Engineer: The site on this target, a BrnT family toxin from Rhodobacterales, includes the chain's very first residue, a methionine. The binder is a nanobody, numbered sequentially along its chain.

Target: MRFSWDEAKREAVLAKHGIDFVDILPMFAGRLLVIPSHRDEPRWLAIGMVDGLEYAVVFTRRGDELRLISARRAKRNERRHYHAHEP

Starting nanobody: QVQLVQSGGGLVQAGGSLRLSCAASVRTFSNYNMGWYRQAPGKQRELVADIFPGGFPMYADSGKGRFTISRDNAKNTVYLQMNRLKPEDTAVYYCHAQNLLDTSTGAWGQGTQVTVSS

In silico complex, binder last:
């Protein structure tokens, strides 16, 4: 699997949310809560953790490519859902 | 280096089922993205399914609804359950392991033949 993104979008997300796509990649090595994000496209919302903080990432998947679309801090209800299923 | 040993496969009639297994020789198996790829004669190797270190599975369209990937971290093993097999599923199936925090292409199993007869 390989990660990809639009560099202009990476810069915009960093400016808006203070989150760099490069720094969020470790989230995918841990437990994820994954929800379909779009009815007509293979988009998903992933909730996961990096360094003790919860993040929400929209991604698409085609073959071995995982493409990051956006990233932000998880909302309160998303954090609640994520932790409610902890083993 | 990660070594991957595959088992399962063989000849089955259309509509039948097979389960593929892949055991990894690594102490940090839970950190790996595990996957199954296949290659039919004259075609490029294609992703069938993979499963994140945290256990979330993803499927290519070709096997969606018929194939199930799973992992057992205690046994360092990934599985592919293949149901309702079609002649189009005939291929060599390869296990793949990749540490997502590493930029390498990962490691491959030896391959196992799956042949689906009509």

How do they meet?

Analyst: All structures and outcomes here are model predictions, with no assay behind them. The binder's CDR2 lies against a largely hydrophobic surface, where its Asp50 forms a salt bridge with the target's Arg61. CDR3 reaches the target's Met1, Phe3, Pro26 and Phe28. Each step makes swaps in the best binder so far, the reference.

Engineer: What about valine in place of Asn33 and arginine in place of Asp50?

Analyst: The pair is predicted to diminish binding sharply, and no reliable pose emerges. Asn33, in CDR1, only grazes the target's Met1. Arginine would face the target's Arg61 with a like charge, a plausible but unisolated cause.

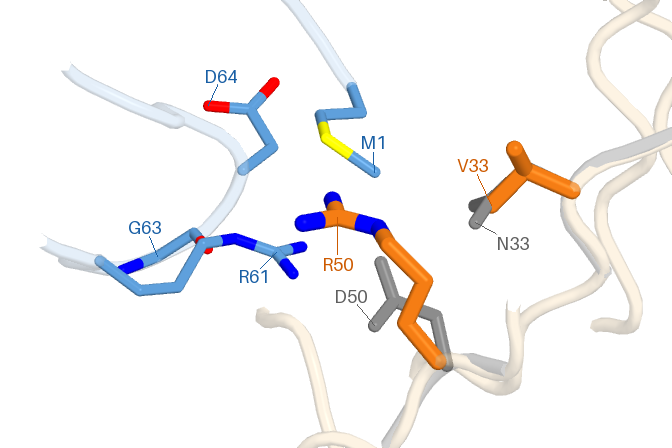
Arg50 and Val33 overlaid on the reference pose near target Met1 and Arg61, with old side chains gray, new ones orange and target residues blue. Only one of the repeated predictions is pictured each time, with dashes for its possible hydrogen bonds; some don't hold up in repeat predictions, and the text doesn't count them.

Engineer: Threonine in place of Asn31, with leucine in place of Asn33?

Analyst: Predicted binding diminishes. Thr31 gains a faint touch on the target's Ala29. Leu33 packs against the target's Met1 while the binder's Phe52 loses it, so one contact may simply displace another.

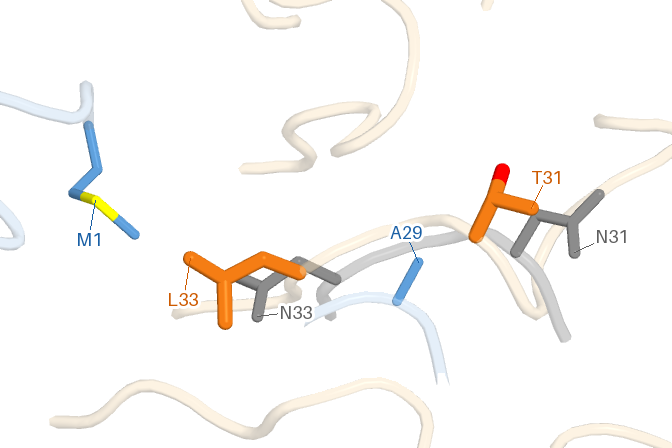
Leu33 and Thr31 with target Met1 and Ala29.

Engineer: Tryptophan in place of Phe56?

Analyst: That is predicted to diminish binding greatly, leaving the pose uncertain. This CDR2 phenylalanine rests on the target's Val34, and a double ring may fit poorly there.

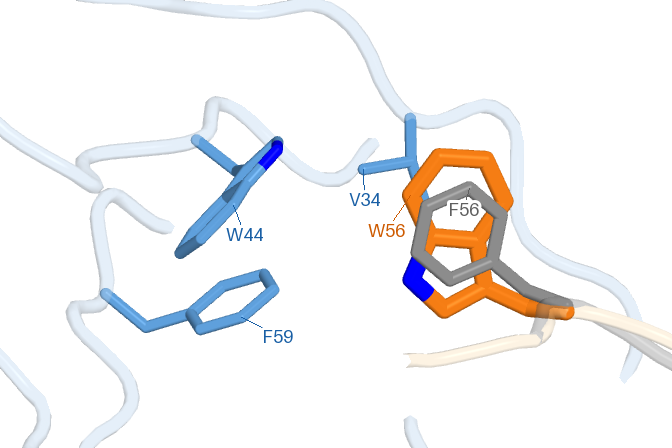
Trp56 overlaid on the reference pose by target Val34, Trp44 and Phe59.

Engineer: Serine in place of Asp50 and aspartate in place of Gly54?

Analyst: Modelled binding falls steeply, with no dependable pose. Serine cannot keep the salt bridge, and aspartate adds bulk and charge where glycine skims the target's Ala29, Gly30 and Arg31. Either could be responsible.

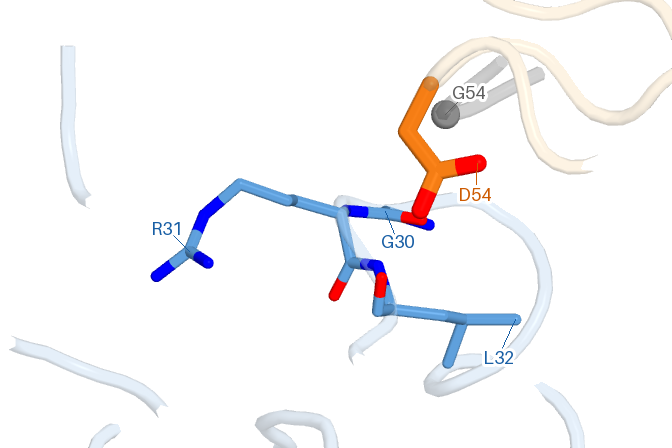
Asp54 overlaid on the reference pose by target Gly30, Arg31 and Leu32.

Engineer: Isoleucine in place of Pro53?

Analyst: A large loss of binding is predicted, and the placement becomes unclear. Proline sits against the target's Ala29, and its rigid ring may also shape CDR2.

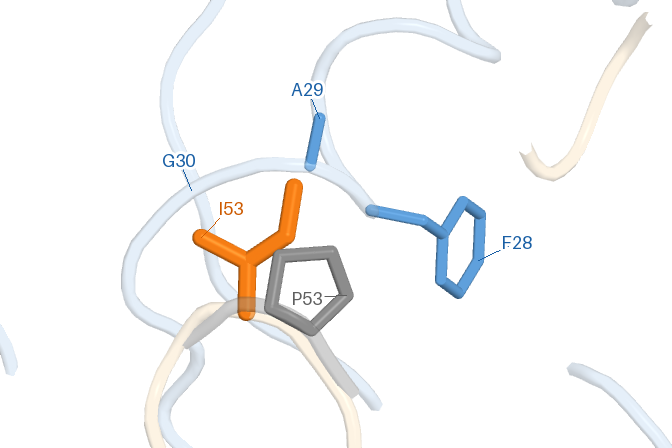
Ile53 overlaid on the reference pose by target Phe28, Ala29 and Gly30.

Engineer: Alanine in place of Pro57 and isoleucine in place of Leu100?

Analyst: This step is predicted to boost binding and becomes the reference. Position 57 has no steady contact either way. In CDR3, Ile100 keeps the target's Phe3 and Phe28 but trades Met1 for Ala29. Met1 also loses the binder's Gln98, while gaining packing from Asn33 and a backbone hydrogen bond from framework Tyr37. Isoleucine's branching may fit better, though the swaps share the credit.

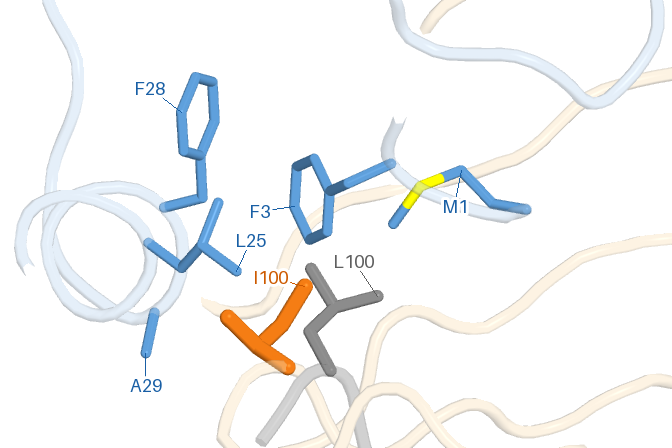
Ile100 with target Met1, Phe3, Phe28 and Ala29.

Engineer: Tyrosine in place of Phe56?

Analyst: Here it is predicted to diminish binding heavily, with no trustworthy pose. It adds only a hydroxyl to the ring touching the target's Val34, and the contacts don't explain so large an effect.

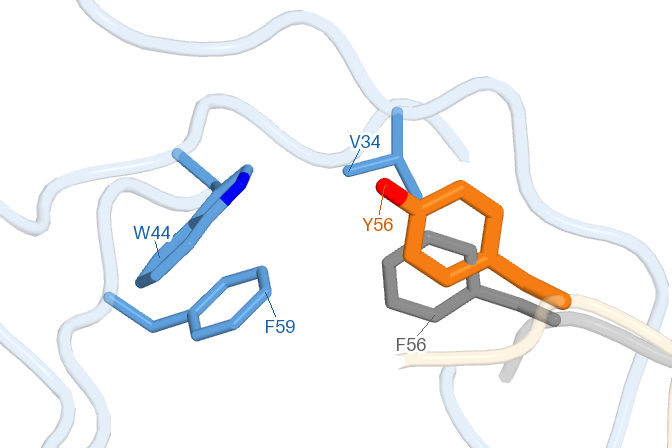
Tyr56 with target Val34, Trp44 and Phe59.

Engineer: Aspartate in place of Asn33?

Analyst: Computed binding drops a long way. Asp33 trades packing on the target's Met1 for a hydrogen bond to its backbone, while the binder's Asp50 loses its salt bridge. A second negative charge nearby may unsettle that pairing.

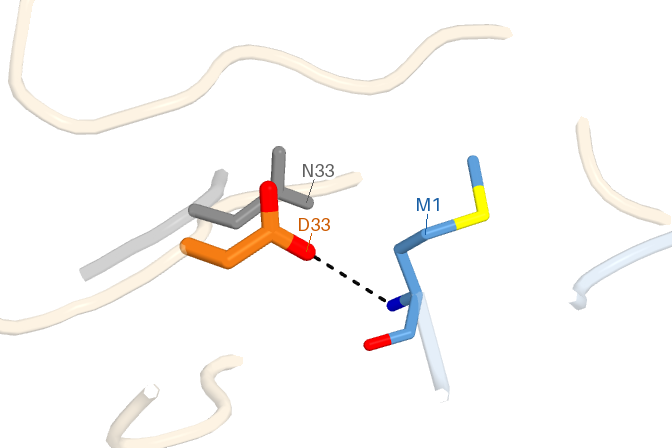
Asp33 with target Met1.

Engineer: Leucine in place of Thr103?

Analyst: A boost in binding is predicted, so Leu103 joins the reference. Threonine only brushes the target's Phe3, whereas leucine packs against both Phe3 and Leu25, probably helped by its longer nonpolar reach. The binder's Phe56 also picks up the target's Phe59.

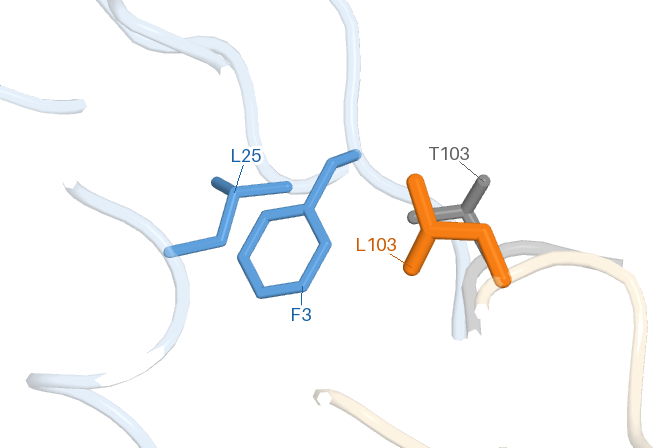
Leu103 with target Phe3 and Leu25.

Engineer: Methionine in place of Asp50 and phenylalanine in place of Ile100?

Analyst: Together they are predicted to diminish binding severely. The nanobody shifts to another pose, with Met50 on the target's Val34 and Phe100 on its Pro36. Losing the salt bridge or crowding isoleucine's spot could each drive that move.

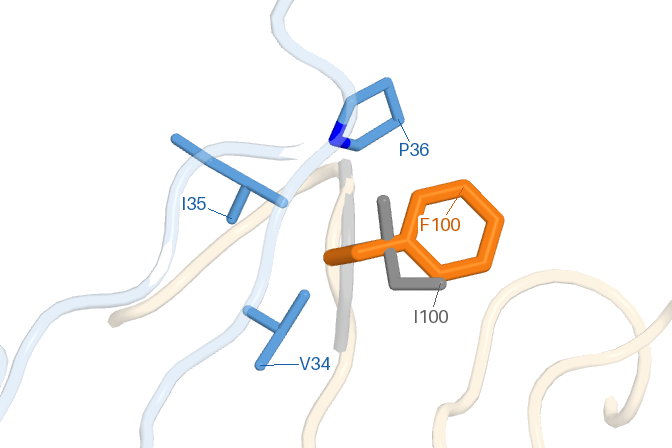
Phe100 by target Val34, Ile35 and Pro36, with the old binder overlaid on the new pose.

Engineer: Tyrosine in place of Phe52 and serine in place of Leu103?

Analyst: Predicted binding is far weaker, and the pose is unresolved. Phe52 lies among the target's Met1, Phe28 and Leu66, where a hydroxyl may lack a partner. Serine may also be too short to replace leucine's packing.

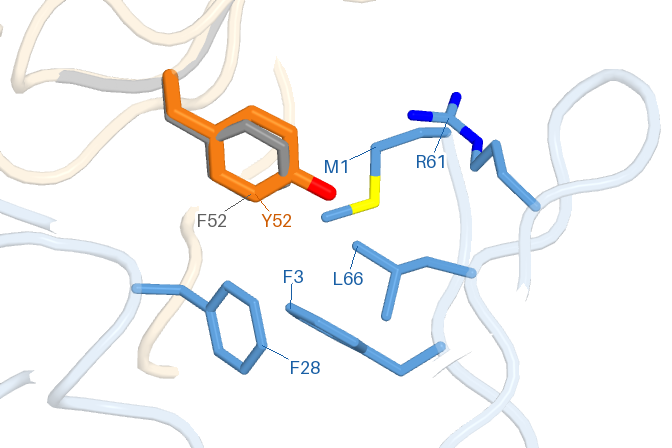
Tyr52 overlaid on the reference pose by target Met1, Phe28 and Leu66.

Engineer: Alanine in place of Asn33?

Analyst: Binding is predicted to hold about level, and the reference keeps asparagine. Alanine still packs against the target's Met1, so the amide seems dispensable.

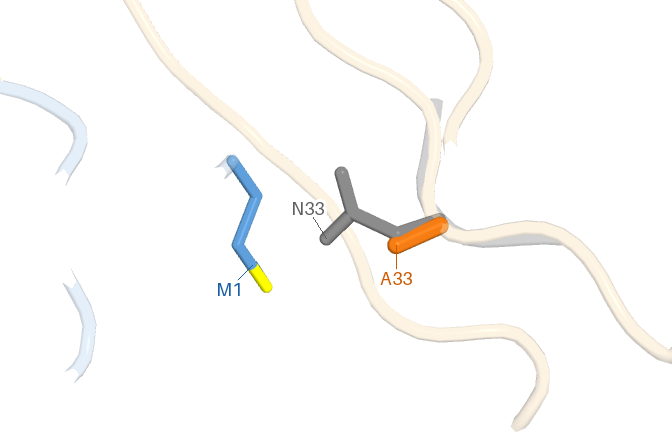
Ala33 with target Met1.

Engineer: Leucine in place of Phe52 and valine in place of Ile100?

Analyst: These are predicted to diminish binding substantially. Val100 keeps isoleucine's partners, but Leu52 holds only the target's Met1, losing Phe28 and Leu66. That points to the missing ring, without clearing valine.

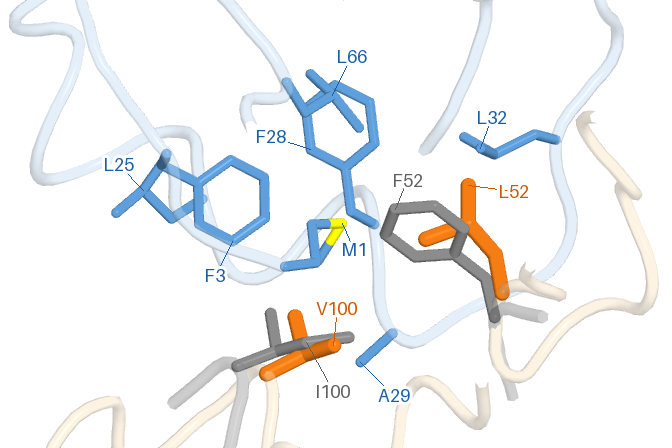
Val100 and Leu52 with target Met1, Phe3, Phe28 and Leu66.

Engineer: And aspartate in place of Asn33, now with Leu103 present?

Analyst: Again a large drop in binding is predicted, this time without a credible pose. Charge beside the target's Met1 seems unwelcome in both backgrounds.

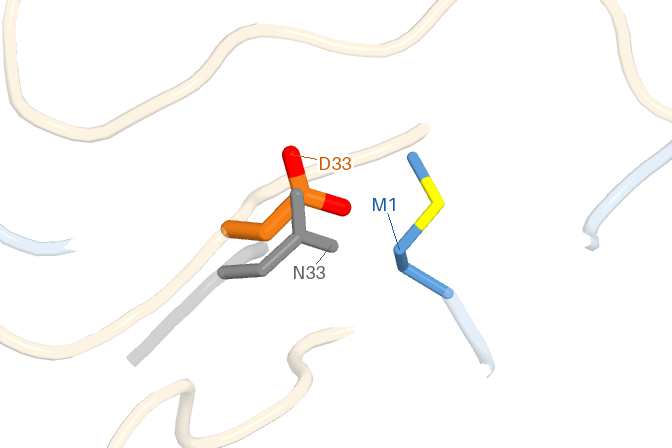
Asp33 beside target Met1.

Engineer: Arginine in place of Asp50, alone?

Analyst: That suffices to diminish predicted binding sharply, and no pose is convincing. Aspartate packs against the target's Met1 and pairs with its Arg61, so reversing the charge likely turns attraction into repulsion.

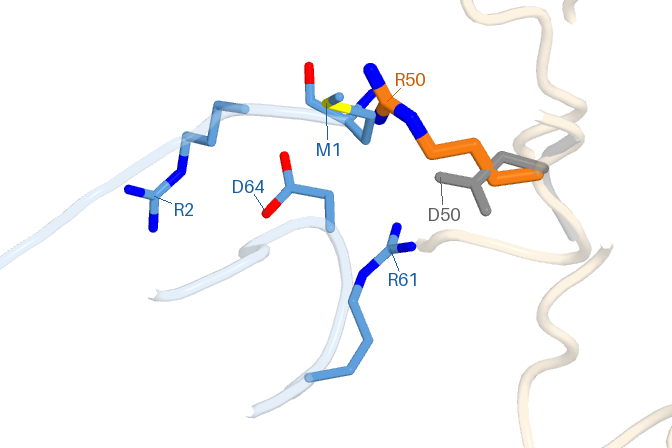
Arg50 overlaid on the reference pose by target Met1, Arg2, Arg61 and Asp64.

Engineer: Leucine in place of Ile100 and tryptophan in place of Leu101?

Analyst: Expected binding falls far, with the pose in doubt. The starting design accommodates Leu100, so suspicion leans toward tryptophan's bulk where Leu101 meets the target's Pro26, though neither swap is isolated.

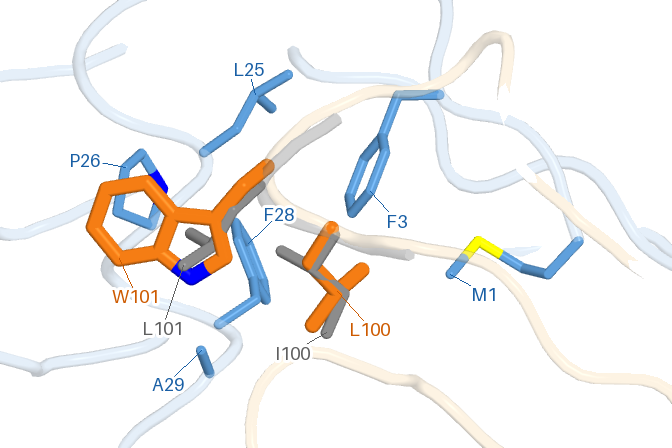
Leu100 and Trp101 overlaid on the reference pose by target Phe3, Pro26 and Phe28.

Engineer: Methionine in place of Gln98 and asparagine in place of Leu103?

Analyst: The pair is predicted to boost binding, and both enter the reference. Glutamine hardly reaches the target's Met1, while Met98 packs against Met1 and Phe3. Asn103 keeps leucine's partners and adds a hydrogen bond to the backbone of that Phe3. Either gain could matter.

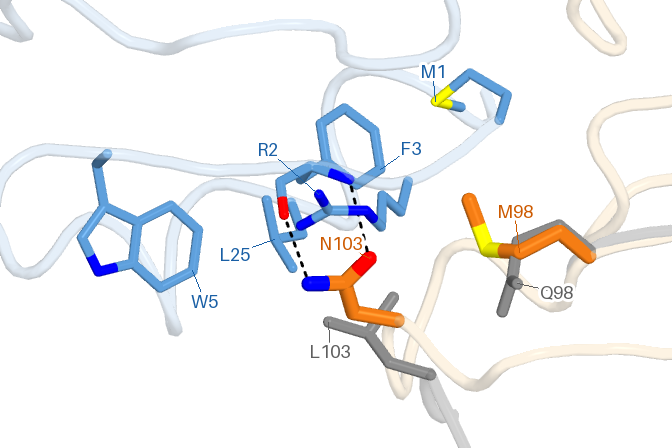
Asn103 and Met98 with target Met1, Phe3 and Leu25.

Engineer: Histidine in place of Asn31 and tyrosine in place of Phe56?

Analyst: Predicted binding is essentially unchanged, so the reference stays. His31 loses a faint touch on the target's Ala29, and Tyr56 matches phenylalanine's packing on Leu32, Val34 and Phe59. Tyrosine's earlier penalty therefore seems to depend on context.

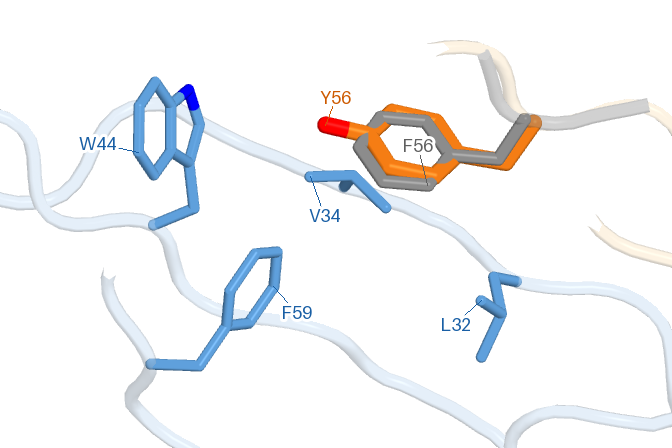
Tyr56 with target Leu32, Val34 and Phe59.

Engineer: Which design comes out best?

Analyst: The one carrying Ala57, Met98, Ile100 and Asn103. It is predicted to bind far better than the start, with a confidently modelled interface.

Final nanobody: QVQLVQSGGGLVQAGGSLRLSCAASVRTFSNYNMGWYRQAPGKQRELVADIFPGGFAMYADSGKGRFTISRDNAKNTVYLQMNRLKPEDTAVYYCHAMNILDNSTGAWGQGTQVTVSS

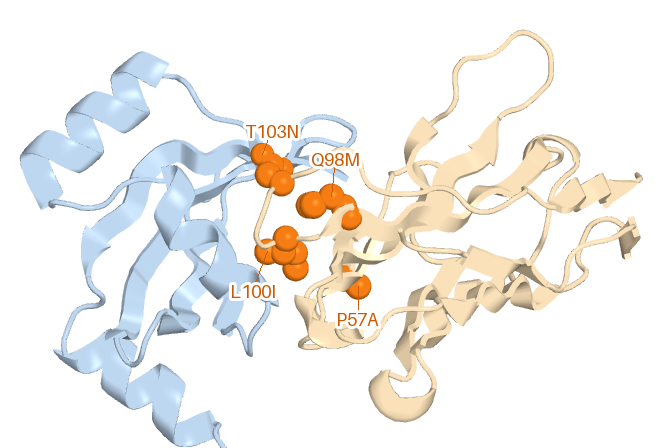
The whole final complex, target pale blue and binder pale orange, with side chains that differ from the start as orange spheres.

Engineer: What does this target want from a binder?

Analyst: The predictions favor aspartate at binder position 50, facing the target's Arg61, amid close nonpolar packing. In CDR2, that means Phe52 on the target's Met1, Phe3, Phe28 and Leu66, Pro53 on Ala29, Phe56 on Leu32, Val34 and Phe59, and Met58 on Trp44 and Phe59. In CDR3, they favor medium-sized nonpolar side chains at 98, 100 and 101, and one at 103 that reaches the target's Phe3 and Leu25. The binder's Tyr37 and Asn103 add hydrogen bonds to the target's backbone.

They favor a small, neutral residue at 33, and disfavor aspartate there, arginine at 50, isoleucine at 53 and tryptophan at 56. Replacing Phe52 or putting large rings at 100 or 101 also looks risky, though that evidence comes only from paired swaps.